The chemical problem at this site on riboflavin kinase from Alphaproteobacteria is how to grip a surface built largely from loops and a short stretch of helix. Hydrophobic side chains lie among glycines, prolines and charges of both signs, so a binder has to cover greasy patches without burying polar groups that lack a partner. The binder here is a helical miniprotein of 81 residues. Every structure and effect described is predicted, and none rests on a binding measurement.

Target sequence: MKGEKLVGRLATGIGLGKTFTRLDWSRRQFIGRVGIDPYPGTINVIVDDPESMQVWVRLKQTDGIYMDNPNNGPLECDARCWLVTIKARTADPIKGAIVFPLVDGYPPAQVEVIASISVRNAVGIEDGDSVTLVLED

Starting binder sequence: SEIEIFLKLLKLAIDADENEDNIEEAKEFVKSQGLTKESVEKILVEGVNHPELDGLSEEEKKRLKYLTHVAKFFFAVYIFP

Modelled complex:
């Protein structure tokens, strides 16, 4: 799916993927498996374009980069990650990854994204702004 | 009641997700109710299917189920580490 795009809008929302960025074991997996030392938290991109939604549905059916929940941890789910390039406004592209917690009821249009920097601060984007995620796998 | 405790646990987790300064309120509530890690998990798992919530739409139940996962992670990570 390399080169395909997810277009959506930045939103503030309750994300589960951001919890993964606060745990030492998942940060080690982000660094070792995904190649990103995450800035704490995620940005939420809400996909409302039909073409982008079809891309997201297909992407979620692929293996991605798997993140394992440790047996002694409090979390009940694993996650999948996909490398992306984050594009917003006229800023330089930012390397990121989609983090998808494998739980029932995850909002179908919500895409949580990590990066090594605060995307909101670095680009100066706000809720409602357009964000494009370019798939790199 | 258990439904009231369930809804309060969700609200505490949502509030703490918005602002980490609210984590202390969640700790105080858990202590005040004598809740354990095991009892909080049971209340959250069972609460989404409580009969008083049968009137919710399918979308509202899906949203509630997602929020229950968020709350379980919150209490496990920040309250009962």
């Amino acid at each position: 799916m390399k080169g395909e795009k997810l277009v959506g809008r930045l939103a503030t929302g309750i994300g589960l993927g951001k919890t993964f960025t606060r745990l030492d074991w998942s940060r080690r997996q982000f660094i070792g498996r995904v190649g990103i030392d995450p800035y704490p938290g995620t940005i939420n991109v809400i996909v409302d374009d039909p073409e982008s939604m079809q891309v997201w549905v297909r992407l979620k059916q692929t293996d991605g980069i798997y993140m394992d929940n440790p047996n002694n941890g409090p979390l009940e789910c694993d996650a999948r990650c996909w490398l992306v390039t984050i594009k917003a406004r006229t800023a330089d592209p930012i390397k990121g990854a989609i983090v998808f917690p494998l739980v029932d009821g995850y909002p179908p249009a919500q895409v949580e994204v990590i990066a090594s920097i605060s995307v909101r601060n670095a680009v100066g984007i706000e809720d409602g702004d357009s964000v494009t995620l370019v798939l790199e796998d | 009641s258990e439904i009231e405790i369930f809804l309060k646990l969700l609200k505490l987790a949502i509030d703490a997700d918005e602002n980490e300064d609210n984590i202390e309120e969640a700790k105080e509530f858990v202590k005040s109710q004598g809740l354990t890690k095991e009892s909080v998990e049971k209340i959250l798992v069972e609460g989404v299917n409580h009969p008083e919530l049968d009137g919710l739409s399918e979308e509202e139940k899906k949203r509630l189920k997602y929020l229950t996962h968020v709350a379980k992670f919150f209490f496990a990570v920040y309250i009962f580490p």

Each design is made from, and compared with, the best one so far, which I call the template. The starting binder has no reliable pose on the target, so its contacts cannot be assigned.

The first design combines Ile14Gln in binder helix 1 with Phe73Trp in helix 4, making one side chain polar and the other bulkier. Predicted affinity is essentially unchanged. There is still no dependable pose to interpret, and the starting sequence remains the template.

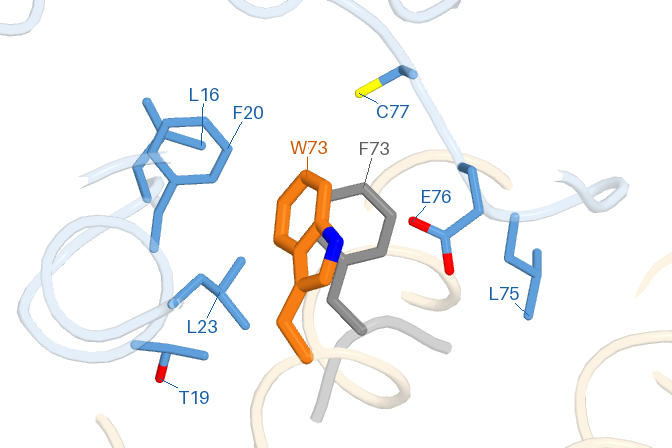
Phe73Trp is shown near target Leu16, Phe20 and Leu23, with the old side chain gray, the new one orange and target residues blue. Dashes in these pictures mark polar contacts in a single prediction; the discussion ignores those that don't recur across predictions.

Asp17Lys reverses a charge in helix 1, while Tyr78Trp enlarges a ring in helix 4. This design underperforms in silico and is dropped. With no trustworthy pose before or after, contacts cannot say why.

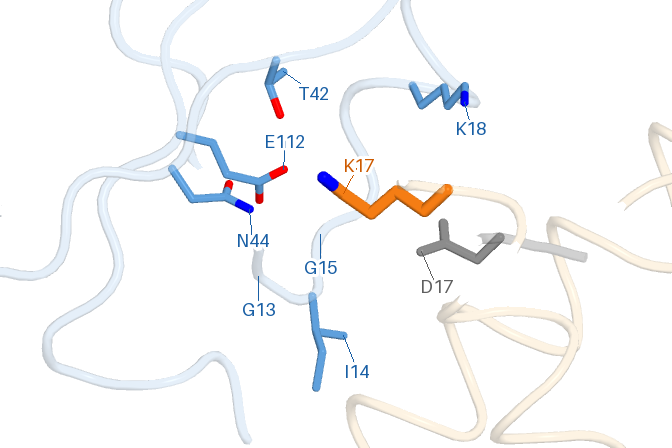
Asp17Lys is shown with target Ile14, Gly15 and Lys18.

Val70Ala and Lys72Arg, both in helix 4, trim a hydrophobic side chain and exchange one positive group for another. The predicted effect is negative. The binder's placement stays uncertain, leaving the cause open, and neither substitution is kept.

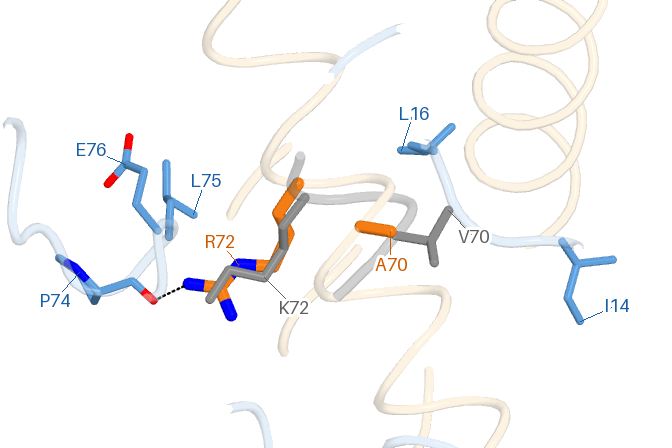
Val70Ala and Lys72Arg are shown with target Leu16, Leu75 and Glu76.

Lys62Arg and Phe75Tyr are conservative substitutions in helix 4, again at positions without assigned contacts. Together they are expected to enhance affinity greatly, and this becomes the template. A defined pose appears, in which binder Arg62 hydrogen-bonds to the backbone of target Gly105 and rests against Gly105 and Pro108. Binder Tyr75 makes no consistent target contact. Arginine is well suited to bonding with exposed loop backbone, but either substitution could be responsible.

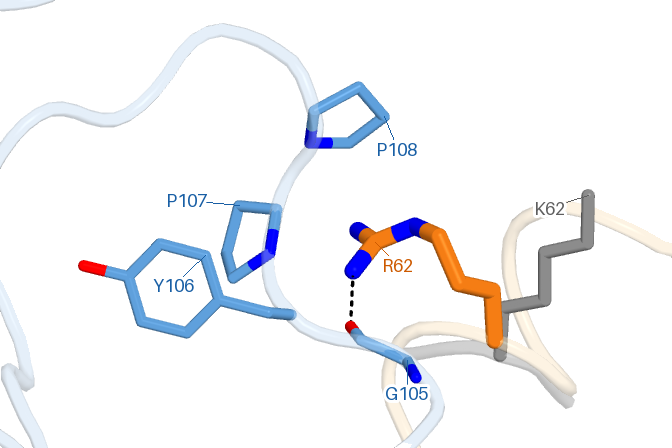
Lys62Arg is shown with the target segment from Gly105 to Pro108.

Val45Ala in helix 3 comes with His69Phe in helix 4. In the template, Val45 has no regular partner on the target, and His69 lies against target Val103. The modelled interaction gets much weaker, and the design is discarded. The defined pose is lost, and this result alone cannot apportion the blame.

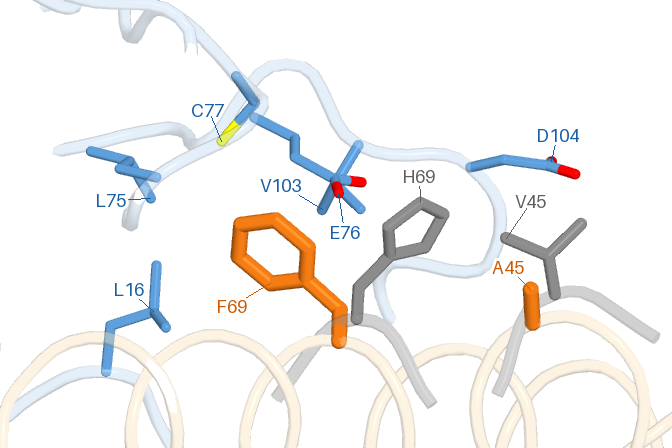
His69Phe and Val45Ala are shown with target Leu75, Cys77 and Val103.

His69Phe is then made alone, replacing the same histidine beside target Val103. It is predicted to stabilize the complex and joins the template. Phe69 keeps that contact and also reaches target Leu75, Glu76 and Cys77, so a larger, nonpolar ring probably fits better between these loops.

Elsewhere, binder Asp17 gains a hydrogen bond to the backbone of target Gly15, and binder Val45 meets target Leu75. Binder Arg62 gives up its hydrogen bond to target Gly105 and touches Asp104, while binder Glu41 leaves target Pro74 and Leu75. The comparison points to Val45Ala as the liability in the previous design.

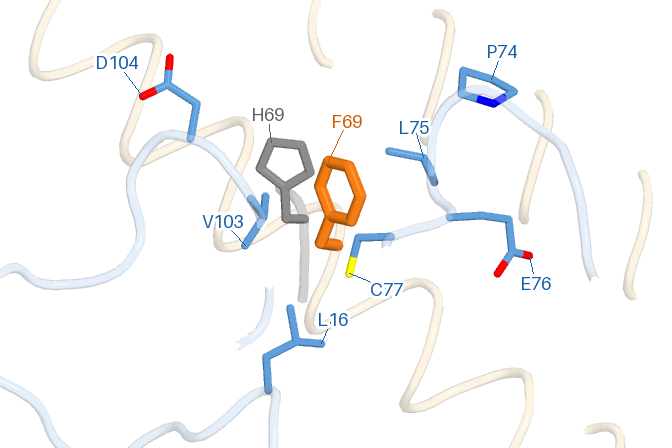
His69Phe is shown with target Leu75, Glu76, Cys77 and Val103.

Val40Leu enlarges a helix 3 residue with no persistent target contact, and Arg62Lys replaces the arginine lying against target Asp104. The pair is expected to reduce affinity sharply and is not kept. Leu40 stays off the interface, and Lys62 only grazes target Asp104 and Gly105. Binder Asp17 loses its packing against target Ile14 and Lys18 and its bond to Gly15, though it gains a backbone hydrogen bond to Lys18. Either substitution might cause that rearrangement.

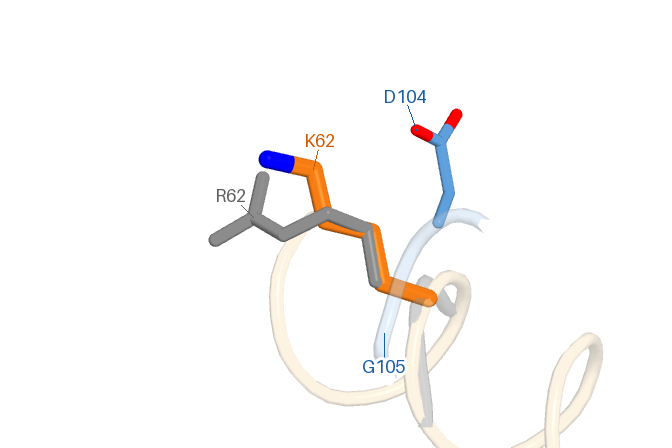
Arg62Lys is shown with target Asp104 and Gly105.

Asp17Leu is paired with Ala76Arg in helix 4. Binder Asp17 touches target Ile14, bonds to the Gly15 backbone and forms a salt bridge with Lys18, whereas Ala76 has no steady partner. The predicted effect is strongly negative, so the template stands.

The pose shifts, and Leu17 retains only target Ile14. Arg76 forms a salt bridge with target Glu76 and bonds to the Pro74 backbone. Binder Lys65 and Phe73 gain contacts, but binder Val45 and Arg62 lose theirs. A plausible cause is that leucine cannot supply aspartate's polar interactions, although the arginine may also help displace the binder.

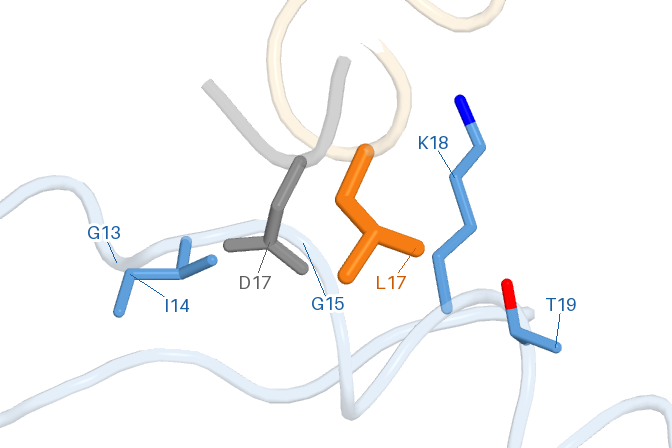
Asp17Leu is shown with target Ile14, Gly15 and Lys18.

Val40Leu on its own adds a carbon at a position that does not engage the target. It underperforms badly in silico and is set aside. No reliable pose remains. Interface contacts do not explain this, but leucine may disturb the binder's own packing, which could also account for the result with Arg62Lys.

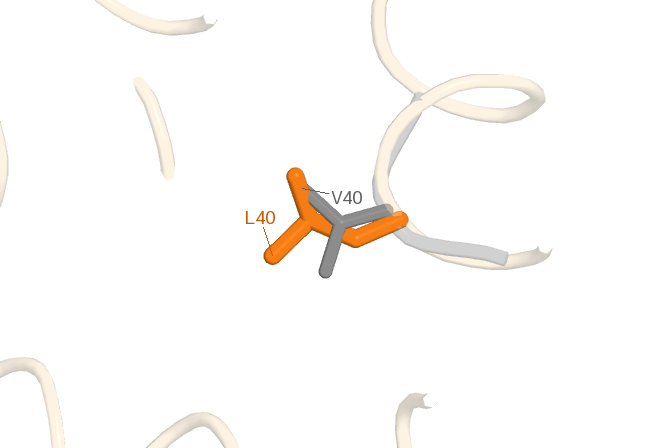
Val40Leu is laid onto the template's pose, with no target residue near enough to draw.

Leu67Met alters a helix 4 side chain that sits against target Ile14. It is predicted to destabilize the complex severely, so leucine stays. The variant cannot be placed with confidence. Perhaps flexible methionine supports this hydrophobic contact, or the binder's fold, less well than branched leucine.

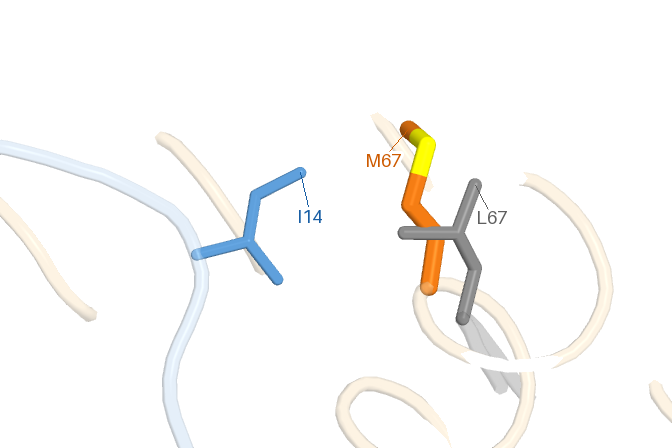
Leu67Met is shown with target Ile14.

Val45Ala and Ala76Arg are now combined. In this template Val45 rests on target Pro74 and Leu75, while Ala76 makes no lasting contact. The modelled interaction gets far weaker, and both are dropped. The pose is again undefined. Both designs containing Ala45 behave this way, suggesting that valine's bulk matters against that loop.

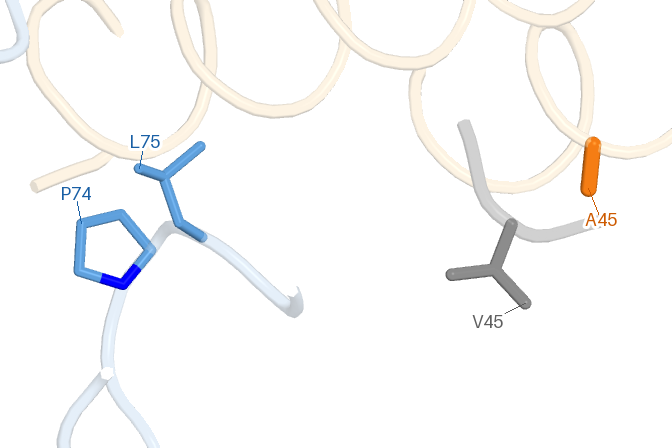
Val45Ala is shown with target Pro74 and Leu75.

Arg62Asn shortens the residue beside target Asp104, and Phe73His changes a ring nestled among target Leu16, Thr19, Phe20, Leu23 and Cys77. A large reduction in affinity is expected, and the template is retained. No convincing pose emerges. A smaller, polar ring probably suits that mostly hydrophobic pocket poorly, though Asn62 may contribute.

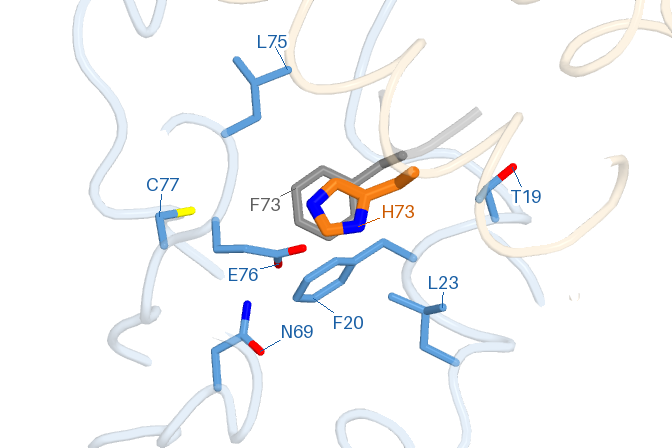
Phe73His is shown with target Thr19, Phe20, Leu23 and Cys77.

Phe73Asp puts a charge at the same pocket position, alongside Glu18Pro in helix 1, where the glutamate just brushes target Ile14. This design underperforms by a wide margin in silico and is not carried forward. Asp73 hydrogen-bonds to target Thr19 but abandons the rest of the pocket and sits near the like charge of target Glu76. Pro18 has no stable contact, and binder Asp17 loses its salt bridge and its hold on target Ile14 and Gly15. An emptied pocket and a helix distorted by proline are both plausible causes.

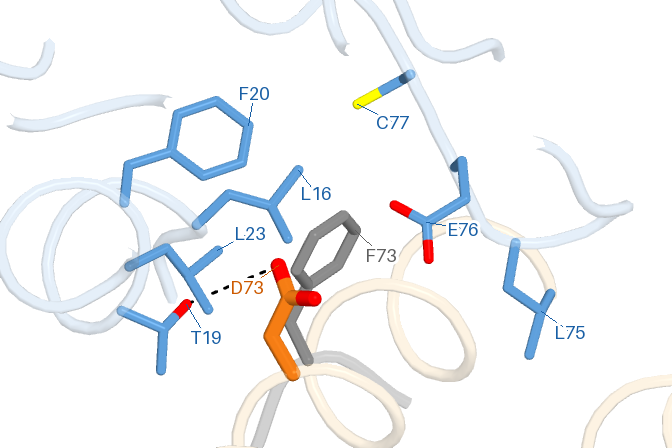
Phe73Asp is shown with target Leu16, Thr19, Phe20 and Glu76.

Lys72Ala with Ala76Arg moves a positive charge one turn along helix 4. Lys72 lies against target Leu75 and pairs with target Glu76, while Ala76 has no consistent partner. The predicted effect is positive, and both enter the template.

Ala72 still touches target Leu75, and Arg76 takes over the Glu76 salt bridge while bonding to the Leu75 backbone. Binder Asp17 adds a backbone hydrogen bond to target Lys18, and binder Glu18 settles against target Ile14. Arginine here appears to satisfy both the loop's charge and its backbone. The earlier Arg76 designs kept Lys72 and altered Asp17 or Val45, so any benefit seems to depend on context.

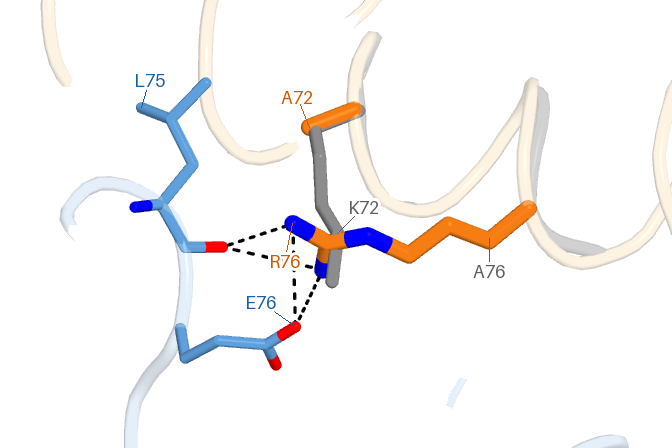
Lys72Ala and Ala76Arg are shown with target Leu75 and Glu76.

Phe74Gln replaces a helix 4 ring that only skims target Thr19. Predicted affinity hardly moves, and the template stays. Gln74 is just as marginal, which probably explains the tolerance, although the newly gained contacts of binder Asp17 and Glu18 disappear.

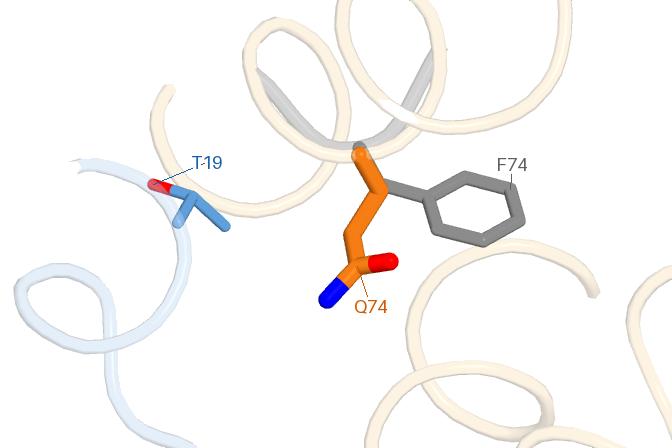
Phe74Gln is shown with target Thr19.

Phe73Ile puts a branched aliphatic side chain in place of the ring that spans the pocket between target Leu16, Phe20 and Cys77. The substitution is predicted to destabilize the complex greatly and is rejected. Ile73 reaches target Thr19, Phe20 and Leu23 but misses Leu16 and Cys77. Binder Asp17 loses its salt bridge and other contacts, and new ones from binder Glu20, Leu44 and Lys65 do not compensate. Hydrophobicity alone seems insufficient without the ring's size and shape.

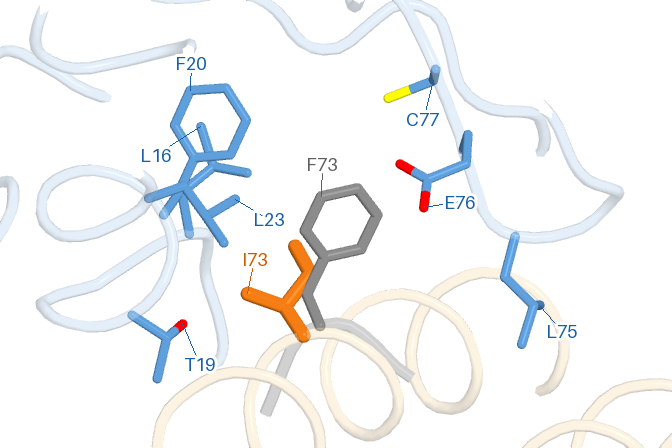
Phe73Ile is shown with target Leu16, Thr19, Phe20, Leu23 and Cys77.

Glu18Met changes a residue resting on target Ile14, and Arg63Tyr changes a helix 4 residue at the fringe of target Ile14 and Pro107. The modelled interaction is about as strong as before, so neither is adopted. Met18 touches target Gly13 as well as Ile14, while Tyr63 scarcely reaches target Gly105 and Pro107. Both positions look peripheral, though opposing effects could cancel.

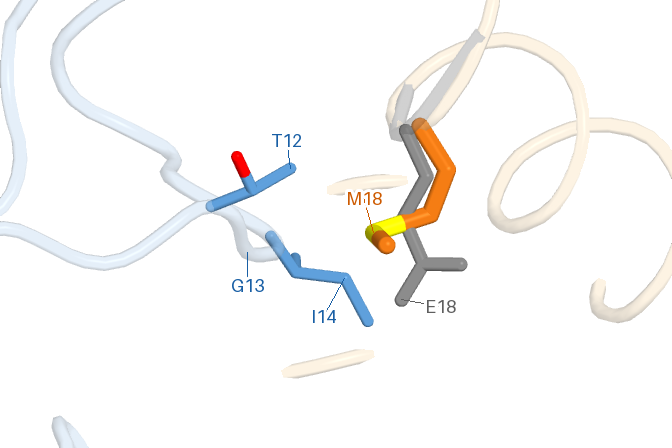
Glu18Met is shown with target Thr12, Gly13 and Ile14.

Arg62Lys alone restores the original residue where arginine meets target Asp104. The predicted effect is neutral, and the template keeps arginine. Lys62 makes only glancing contact with target Asp104 and Gly105, so the closer packing seems dispensable here. This hints that Phe75Tyr mattered in the early gain, but that substitution is never tested alone, its contacts offer no explanation, and the background has since changed.

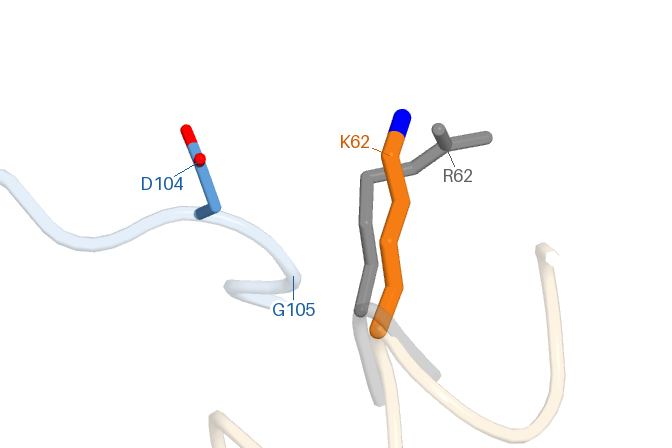
Arg62Lys is shown beside target Asp104 and Gly105.

The best design overall carries Lys62Arg, His69Phe, Lys72Ala, Phe75Tyr and Ala76Arg. It far outperforms the starting binder in silico and has a confidently predicted interface.

Final binder sequence: SEIEIFLKLLKLAIDADENEDNIEEAKEFVKSQGLTKESVEKILVEGVNHPELDGLSEEEKRRLKYLTFVAAFFYRVYIFP

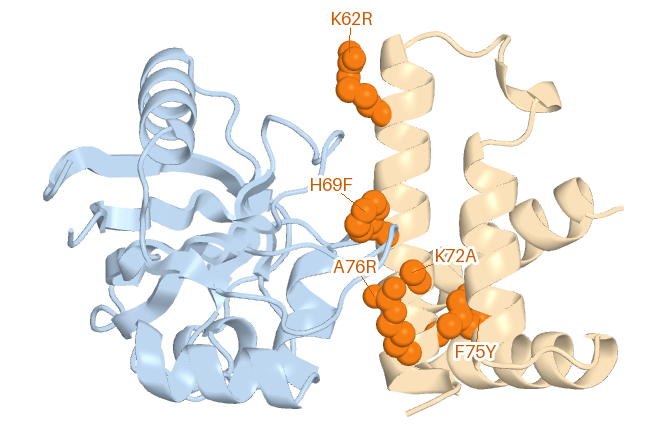
The whole final complex is shown with the target pale blue, the binder pale orange and side chains that differ from the start as orange spheres.

For this target, the predictions favor an interface carried by binder helix 4, with phenylalanine at 73 in the pocket around target Leu16, Phe20 and Leu23, and another at 69 between target Leu75 and Val103. Binder Tyr66, never varied, covers target Val103 and Gly105 to Pro107 and bonds to the Leu16 backbone. Binder Val70 and Val77 extend the hydrophobic face, and Val45 supports it against target Pro74 and Leu75.

Around that core, the models favor complementary charges: binder Asp17 at target Lys18 and the nearby backbone, and binder Arg76, accompanied by Ala72, at target Glu76. Binder Glu20 and Tyr78 provide polar partners for target Arg22. Binder position 74 accepts glutamine, 62 accepts either arginine or lysine, and 18 and 63 appear to allow some variation.

The predictions argue against smaller or polar residues at binder position 73, shrinking Val45, or removing the acid at 17. They also favor keeping binder Val40 and Leu67, where even conservative substitutions are expected to cost a great deal of affinity.